# Substitutions in a minibinder against Bragavirus anti-sigma 70 protein

The target is the anti-sigma 70 protein from Bragavirus.

Target sequence: MNKLETLSEIFAVISILIKFESEDIIEDENLFIAFINELGIRNNGKLFNKSNLKSLVKSLSDDEKAKLIEEFNTGHKSTYSLIEMYLNRG

Starting binder sequence: MFFLFSLRSIRYFIRLIKRVGKVIKKYKGISPEDAEEFQKKFRRILLDMGIDLARKHGYPEEYVEELIR

A model of the two together, with the target as the first chain:
């Protein structure tokens, strides 16, 4: 799975967590990293940590980041805010 | 969209929702008393998100029920 596909899956998880009213999992970075690892999502076969998730997010251009945000945040302010916050911290 | 938008992509997304729901249940410590309520919410989320995806891509909505089964 390439870098863009990996980030798309992570954003899908964020969208699903919002539907489950589980934003607390998104807002705690350590908890979110543990959550995506528990799901079996991998960063090129490796477990995620703060450093490699940040590197993965940085590998996207600003245009690619905007495209992902638009795709997953089409009418819910908290979804958009959480995704944008995560992209900036990552 | 990167996991677009064949029937395989819808099936994959439904499996992802199922995995997410299982891990939420683990992290939140859902009691046996609350388990039935959680499963109802889980099924509704599967249907809502699956139907939205099918509508956006012009697939028959009855396929979503089959995939969830």
């Amino acid at each position: 799975m390439n870098k863009l596909e990996t980030l798309s899956e992570i954003f899908a998880v964020i969208s699903i967590l919002i539907k489950f009213e589980s934003e607390d999992i998104i807002e705690d970075e350590n908890l979110f990293i543990a959550f995506i690892n528990e799901l079996g999502i991998r960063n090129n076969g490796k477990l995620f940590n703060k450093s490699n998730l940040k590197s993965l997010v940085k590998s996207l251009s600003d245009d690619e980041k905007a495209k992902l945000i638009e795709e997953f945040n089409t009418g819910h302010k908290s979804t958009y805010s959480l995704i944008e916050m995560y992209l900036n911290r990552g | 969209m990167f996991f677009l938008f064949s029937l395989r992509s819808i099936r994959y997304f439904i499996r992802l929702i199922k995995r997410v729901g299982k891990v939420i249940k683990k992290y939140k410590g859902i009691s046996p008393e609350d388990a039935e309520e959680f499963q109802k919410k889980f099924r509704r989320i599967l249907l809502d998100m699956g139907i939205d995806l099918a509508r956006k891509h012009g697939y028959p909505e009855e396929y979503v029920e089959e995939l969830i089964r």

All structures and outcomes here are computed predictions, and none has been confirmed by experiment.

## Val23 to Thr, Ile24 to Ala, Phe42 to Tyr

How do these substitutions in the binder's helices alter its recognition of the target?

Predicted recognition worsens greatly, so the starting design stays. Originally, binder Val23 and Ile24 share target Phe35, while Ile24 and Phe42 share target Phe20. The mutant has no reliable pose, perhaps because the polar threonine and short alanine suit this hydrophobic surface poorly.

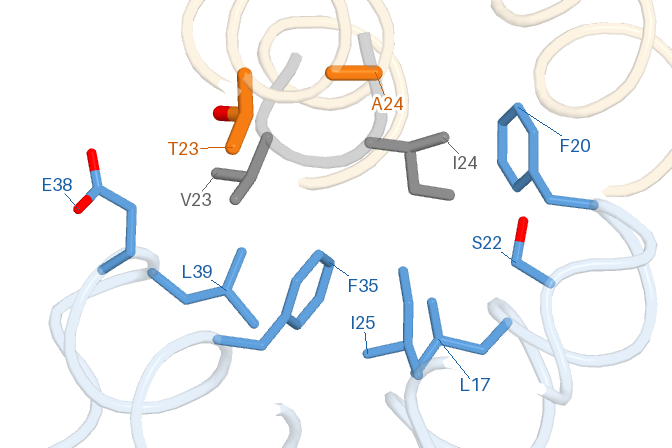
Val23 to Thr and Ile24 to Ala overlaid on the earlier pose, with old side chains gray, new ones orange, and target residues, including Phe20 and Phe35, blue. Here and below, any dashes link polar atoms that lie close in one sampled model; the discussion ignores those that don't recur across predictions.

## Met1 to Asn, Phe2 to Asn, Tyr27 to Leu

What is the call on these substitutions: keep, cut or indifferent?

Indifferent; predicted binding is about level, and they are not adopted. The binder's first two residues release target Leu4, Ser8 and Glu71. In helix 1, Leu27 loses tyrosine's hydrogen bond to the backbone of target Ala34, but keeps target Leu31 and Phe35 covered and reaches target Ile25, which may compensate.

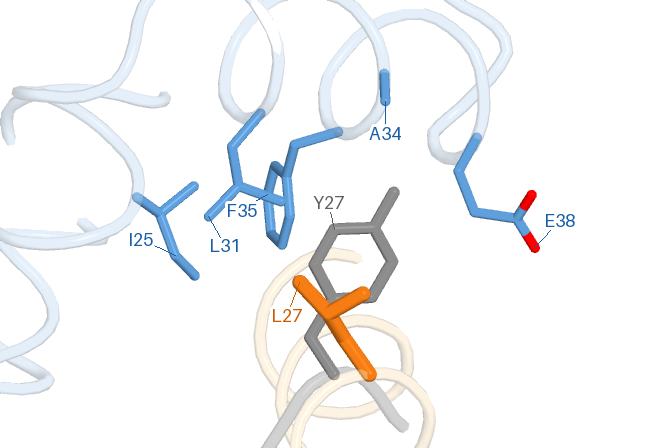
Tyr27 to Leu beside target Ile25, Leu31 and Phe35.

## Arg19 to Phe, Val20 to Leu

What do you predict these helix 1 substitutions do to complex formation?

It is predicted to be strongly disfavored, and both are dropped. Binder Arg19 hydrogen-bonds to the backbone of target Leu39, and Val20 nestles among target Val13, Ile16, Phe35 and Leu39. The mutant cannot be placed with confidence. A phenyl ring cannot supply that bond, and leucine may crowd the site.

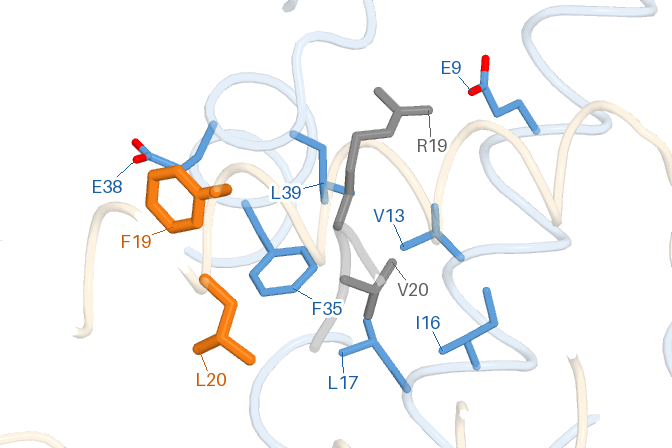
Arg19 to Phe and Val20 to Leu overlaid on the earlier pose, near target Val13 and Leu39.

## Tyr27 to Lys, Lys28 to Arg, Ile45 to Leu

How does this mutant change recognition of the target?

Predicted recognition worsens, and the mutant is set aside. Binder Lys27 only grazes target Phe35, and Leu45 loses target Lys19. Arg28 keeps the salt bridge to target Asp24 and adds a hydrogen bond to target Ser22, apparently too little to repay the lost packing.

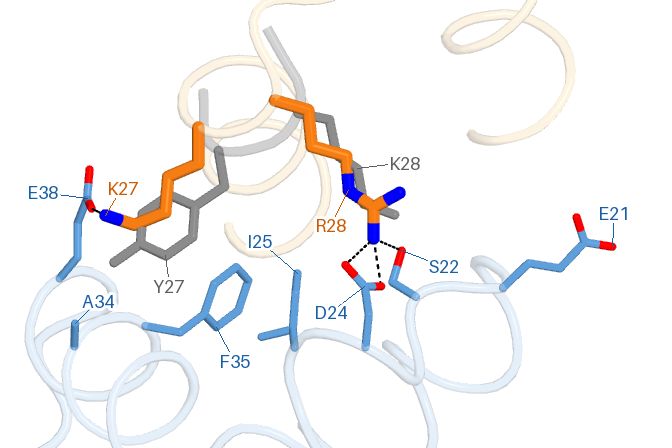
Tyr27 to Lys and Lys28 to Arg beside target Ser22, Asp24 and Phe35.

## Phe2 to Ala, Tyr12 to Phe, Ile45 to Leu

Should these be kept or cut, or do they make no difference?

Cut; predicted binding worsens. Binder Ala2 no longer reaches target Leu4 and Ser8. Phe12 still leans on target Glu9 but lacks the hydroxyl to hydrogen-bond with it. Since Leu45 keeps its partners and Phe2 was replaced earlier without net cost, that missing bond is a plausible cause.

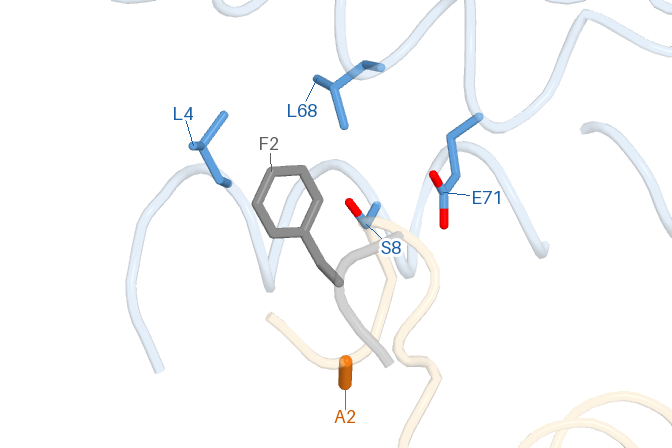
Phe2 to Ala beside target Leu4 and Ser8.

## Ile24 to Arg, Tyr27 to Trp

How does complex formation respond to this pair in helix 1?

It is predicted to be heavily disfavored, so neither stays. Binder Ile24 lies against target Leu17, Phe20 and Phe35, an oily setting probably hostile to arginine's charge. Tryptophan may also be too bulky beside target Leu31, but there is no dependable pose to check.

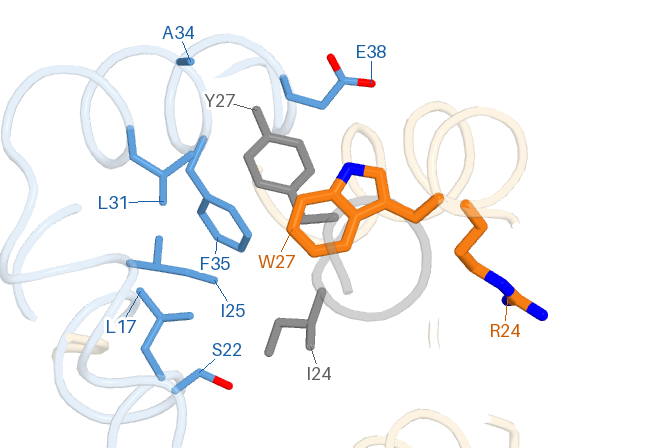
Ile24 to Arg and Tyr27 to Trp overlaid on the earlier pose, near target Leu17, Leu31 and Phe35.

## Phe2 to Leu, Phe3 to Val, Tyr27 to Phe

How does replacing these binder aromatics alter recognition?

Predicted recognition is essentially unchanged, and the starting design remains the best design so far. Binder Leu2 and Val3 make no lasting contact. Phe27 gives up the hydrogen bond but rests on target Leu31, Ala34, Phe35 and Glu38, suggesting that packing matters more here than the hydroxyl.

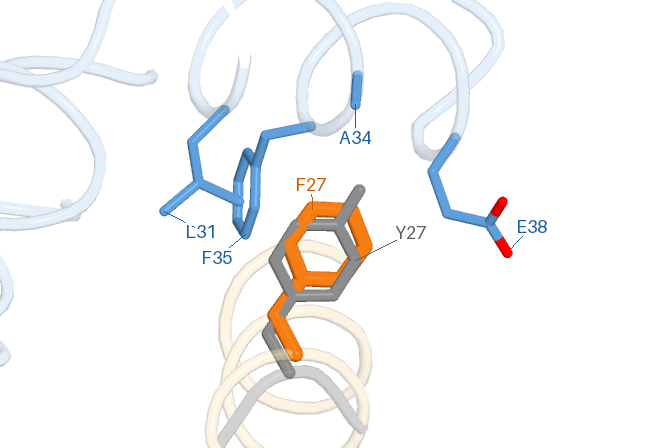
Tyr27 to Phe beside target Leu31, Ala34, Phe35 and Glu38.

## Arg19 to Tyr, Ile24 to Thr, Ile45 to Ala

Keep, cut or indifferent for this mutant, which spans both helices?

Cut; predicted binding falls sharply, leaving no trustworthy pose. Both binder isoleucines normally touch target Phe20, so smaller replacements probably leave its ring less covered. Arginine's bond to the backbone of target Leu39 is also at stake, and the effects cannot be separated.

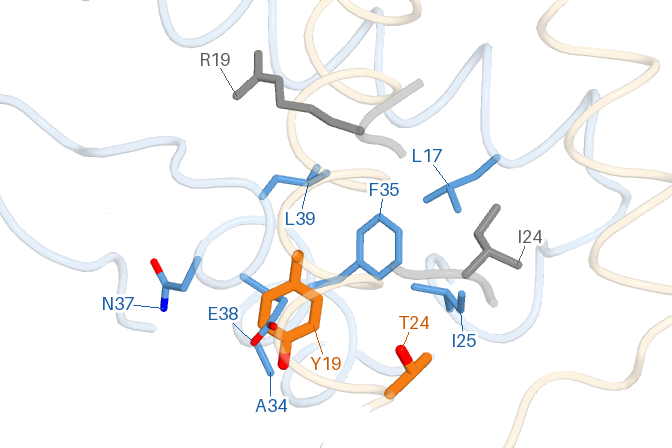
Arg19 to Tyr and Ile24 to Thr overlaid on the earlier pose, near target Leu17, Phe35 and Leu39.

## Ile17 to Ala, Val23 to Ala, Lys41 to Leu

What would you expect for complex formation with these substitutions?

It is predicted to be disfavored, and they are discarded. Binder Ala17 still touches target Ile16, but Ala23 loses target Glu38 and Leu39. In helix 2, Leu41 forfeits lysine's salt bridge to target Glu21 and its packing against target Phe20. Losses on either helix could contribute.

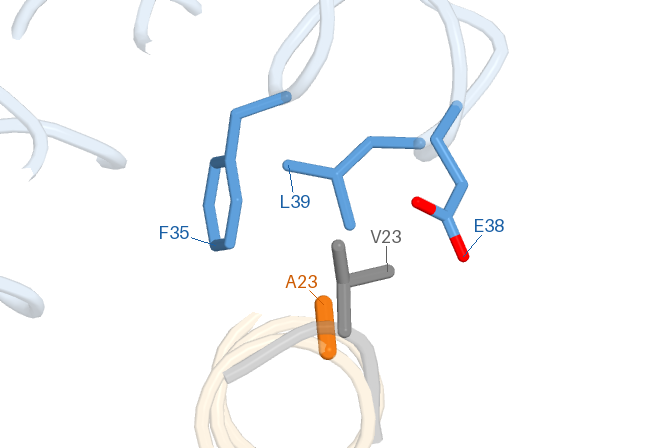
Val23 to Ala beside target Phe35, Glu38 and Leu39.

## Arg19 to Ala, Val20 to Ile, Lys28 to Arg

How do these helix 1 substitutions alter the way the binder recognizes the target?

Predicted recognition is far poorer, with no settled pose, so none is retained. Alanine is too short to make binder Arg19's bond to target Leu39, and isoleucine's extra carbon may not fit between target Val13 and Phe35. Binder Arg28 preserves the charge that pairs with target Asp24, making it a less likely cause.

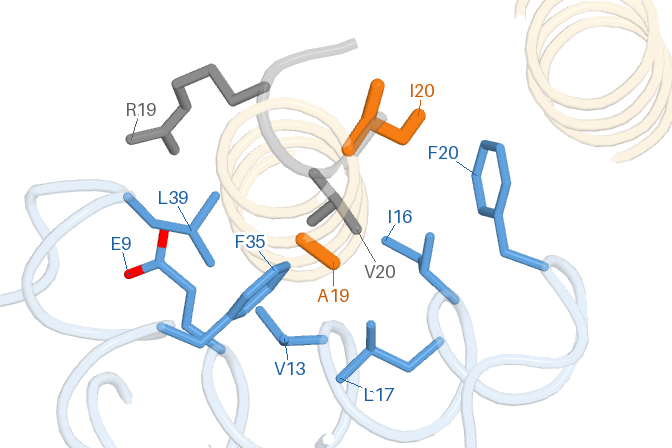
Arg19 to Ala and Val20 to Ile overlaid on the earlier pose, near target Val13, Phe35 and Leu39.

## Met1 to Asn, Val23 to Leu

Is this a pair to keep, to cut or to treat as neutral?

Keep; predicted binding improves, making this the best design so far. Binder Asn1 releases target Glu71, while Leu23 keeps valine's partners, target Phe35, Glu38 and Leu39. The longer hydrophobic side chain may fill that patch more snugly, though neither substitution is tested alone. Both carry forward.

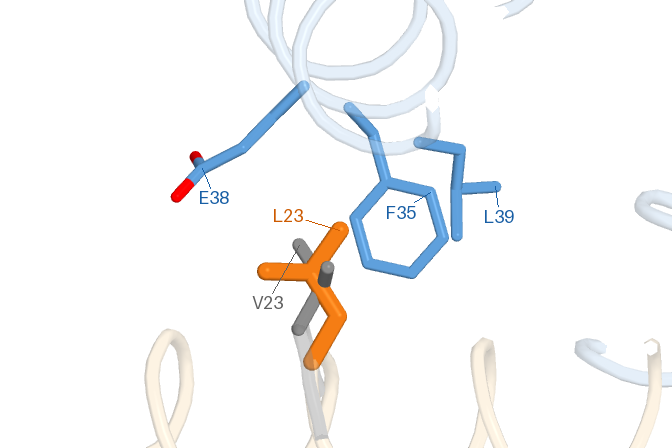
Val23 to Leu beside target Phe35, Glu38 and Leu39.

## Tyr27 to Leu, Leu53 to Tyr

What is your forecast for complex formation with this pair?

It is predicted to be strongly disfavored, with an uncertain pose, and both are dropped. In the best design so far, binder Tyr27 also hydrogen-bonds to target Glu38, which leucine cannot do, while Leu53 in helix 2 has no steady partner. Leu27 was tolerated alongside Val23, so the changed surroundings may matter, though Tyr53 cannot be ruled out here.

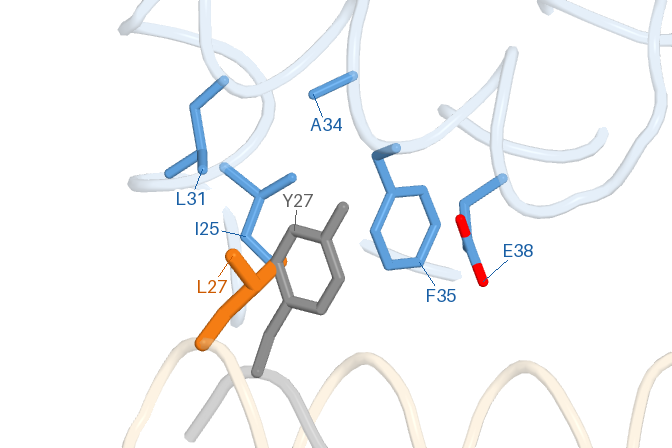
Tyr27 to Leu beside target Leu31, Phe35 and Glu38.

## Leu16 to Tyr, Lys28 to Tyr

How do two new tyrosines in helix 1 affect recognition?

Predicted recognition deteriorates greatly, and neither is taken up. Binder Leu16 sits against target Val13 and Ile16, where a large ring may not fit. Lys28 bonds to target Ser22 and Asp24, and uncharged tyrosine cannot replace its salt bridge. The mutant's pose is too doubtful to distinguish these explanations.

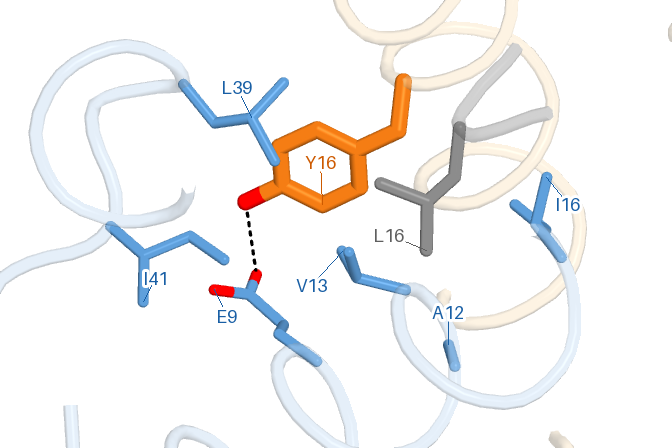
Leu16 to Tyr beside target Val13, Ile16 and Leu39.

## Ile17 to Thr, Leu23 to Ser

Would you keep these hydroxyl-bearing side chains, cut them or call them neutral?

Cut; predicted binding is much weaker. Binder Thr17 still meets target Ile16, but Ser23 retains only target Phe35, letting go of Glu38 and Leu39. Binder Phe2 also leaves target Leu4. Small polar groups probably shed water here without gaining enough in return.

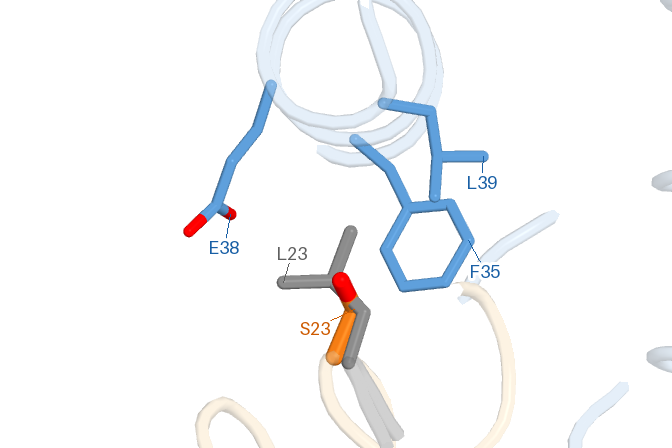
Leu23 to Ser beside target Phe35, Glu38 and Leu39.

## Phe5 to Val, Phe13 to Met, Leu16 to Val

What happens to complex formation with these exchanges among hydrophobic residues?

It is predicted to be greatly disfavored, so they are left behind. The binder shifts: Met13 trades target Ala12 for Val13, and Val16 leaves target Val13 and Ile16, merely brushing Leu39. Binder Tyr12 loses its bond to target Glu9. Binder Val5, in the opening loop, now meets target Leu4 and Glu5, and binder Arg8 pairs with that glutamate, but these gains apparently cannot offset a poorly seated helix 1.

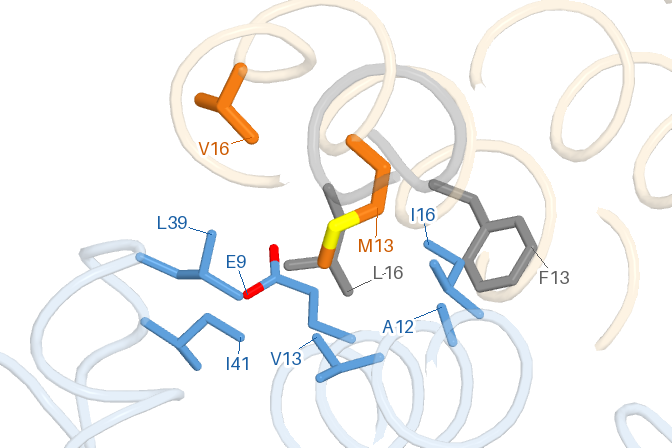
Phe13 to Met and Leu16 to Val, with the old binder overlaid on the new pose, near target Ala12, Val13 and Ile16.

## Phe5 to Ala, Leu23 to Asn

How does recognition respond to this pair?

Predicted recognition drops steeply, and the best design so far stands. Binder Phe5 has no regular target partner, whereas Leu23 covers target Phe35, Glu38 and Leu39. A polar amide on that largely hydrophobic patch is the likelier problem, although no reliable pose shows it.

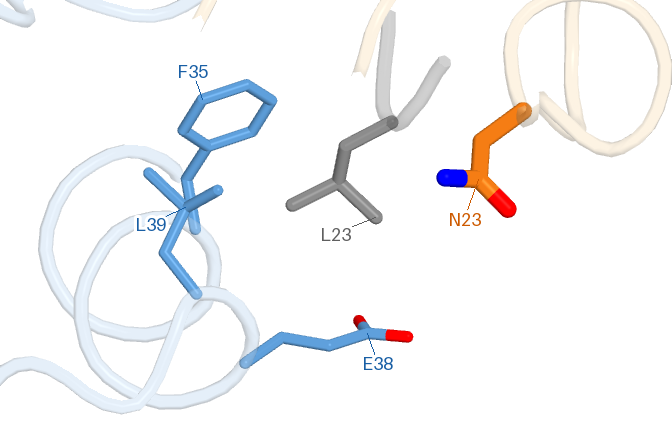
Leu23 to Asn overlaid on the earlier pose, near target Phe35, Glu38 and Leu39.

## Phe2 to Asn, Phe5 to Ala, Tyr27 to Leu

What is your call on this mutant: keep, cut or indifferent?

Cut; predicted binding is far worse, and the pose is unresolved. Binder Phe2 had rested on target Leu4 and Lys67, and Tyr27 had hydrogen-bonded to target Ala34 and Glu38. Asn2 and Leu27 were tolerated together earlier, so Ala5 or the presence of Leu23 may make the difference.

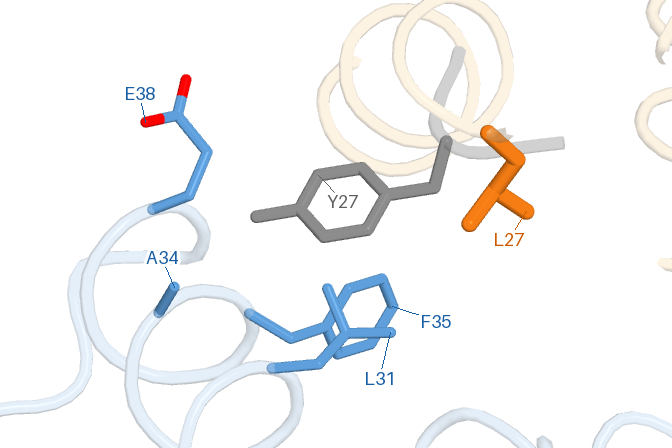
Tyr27 to Leu beside target Leu31, Ala34, Phe35 and Glu38.

## Leu23 to Ala, Tyr27 to Pro

What do you predict for complex formation when these helix 1 neighbors change?

It is predicted to be severely disfavored, so both are discarded. The original binder residues both cover target Phe35, and the mutant finds no dependable placement. Alanine probably leaves a gap, while proline, lacking a backbone amide hydrogen, may distort the helix.

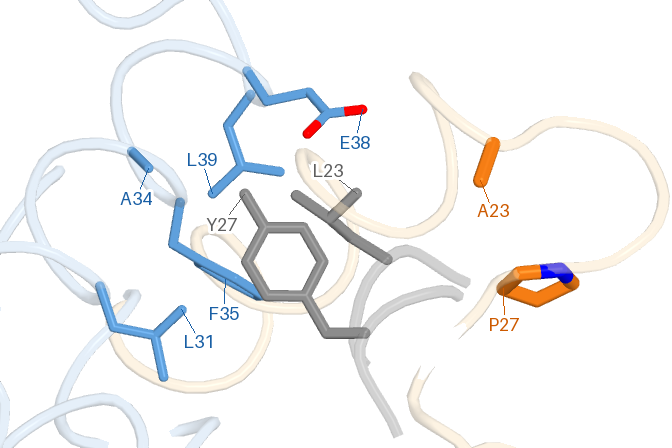
Leu23 to Ala and Tyr27 to Pro overlaid on the earlier pose, near target Leu31, Phe35 and Leu39.

## Phe42 to Gln, Leu53 to Tyr, Lys56 to Arg

How do these helix 2 substitutions alter recognition?

Predicted recognition improves, and all three are kept. Binder Gln42 stays against target Phe20, Tyr53 makes no lasting contact, and Arg56 only skims target Glu71, whose backbone lysine had hydrogen-bonded. These contacts do not explain the gain. Tyr53's presence here does suggest that Leu27 caused their earlier joint setback.

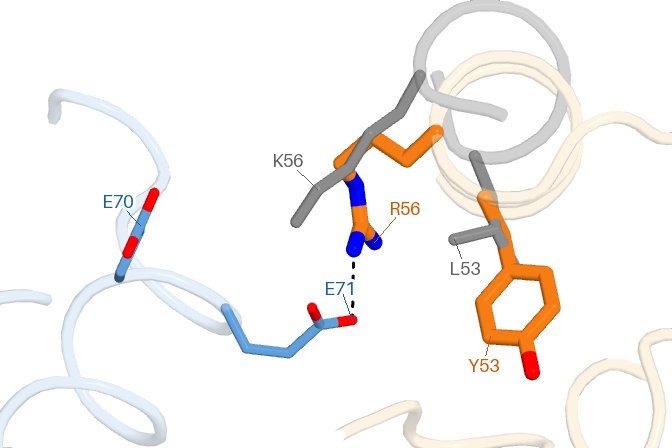
Leu53 to Tyr and Lys56 to Arg near target Glu70 and Glu71.

## The resulting design and the target's preferences

The last mutant is the best overall, with predicted binding far better than at the start. It carries Met1 to Asn, Val23 to Leu, Phe42 to Gln, Leu53 to Tyr and Lys56 to Arg.

Final binder sequence: NFFLFSLRSIRYFIRLIKRVGKLIKKYKGISPEDAEEFQKKQRRILLDMGIDYARRHGYPEEYVEELIR

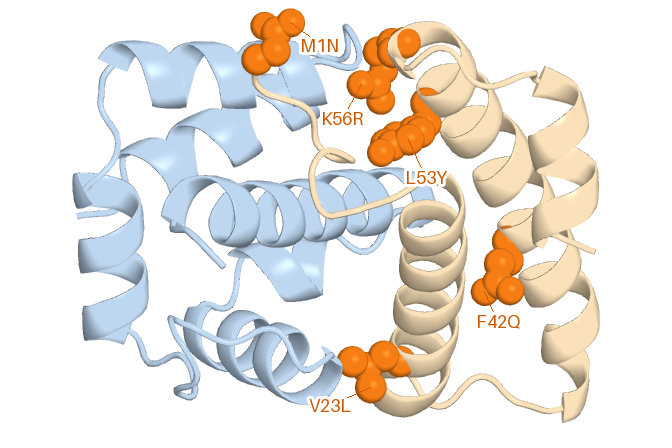
The final complex, with the target pale blue, the binder pale orange and side chains that differ from the start as orange spheres.

The predictions favor a closely fitted hydrophobic face on binder helix 1. Binder Phe13, Leu16, Ile17 and Val20 surround target Ile16, while binder Val20, Leu23, Ile24 and Tyr27 surround target Phe35. Size appears to matter, with compact valine preferred at 20, leucine at 23 and isoleucine at 24. Tyrosine is the safest choice at 27, especially alongside Leu23. From helix 2, binder Phe38, Lys41 and Ile45 cover target Phe20, and position 42 need not be aromatic.

Around this core, the predictions favor matched polar partners: binder Tyr12 for target Glu9, binder Arg19 for the backbone of target Leu39, and positive charges at binder positions 26, 28 and 41 for target Glu38, Asp24 and Glu21. They disfavor small, polar or charged residues at 23 and 24, extra bulk at 16 and 20, and lysine, tryptophan or proline at 27. Because every mutant combines substitutions, each of these preferences remains an inference.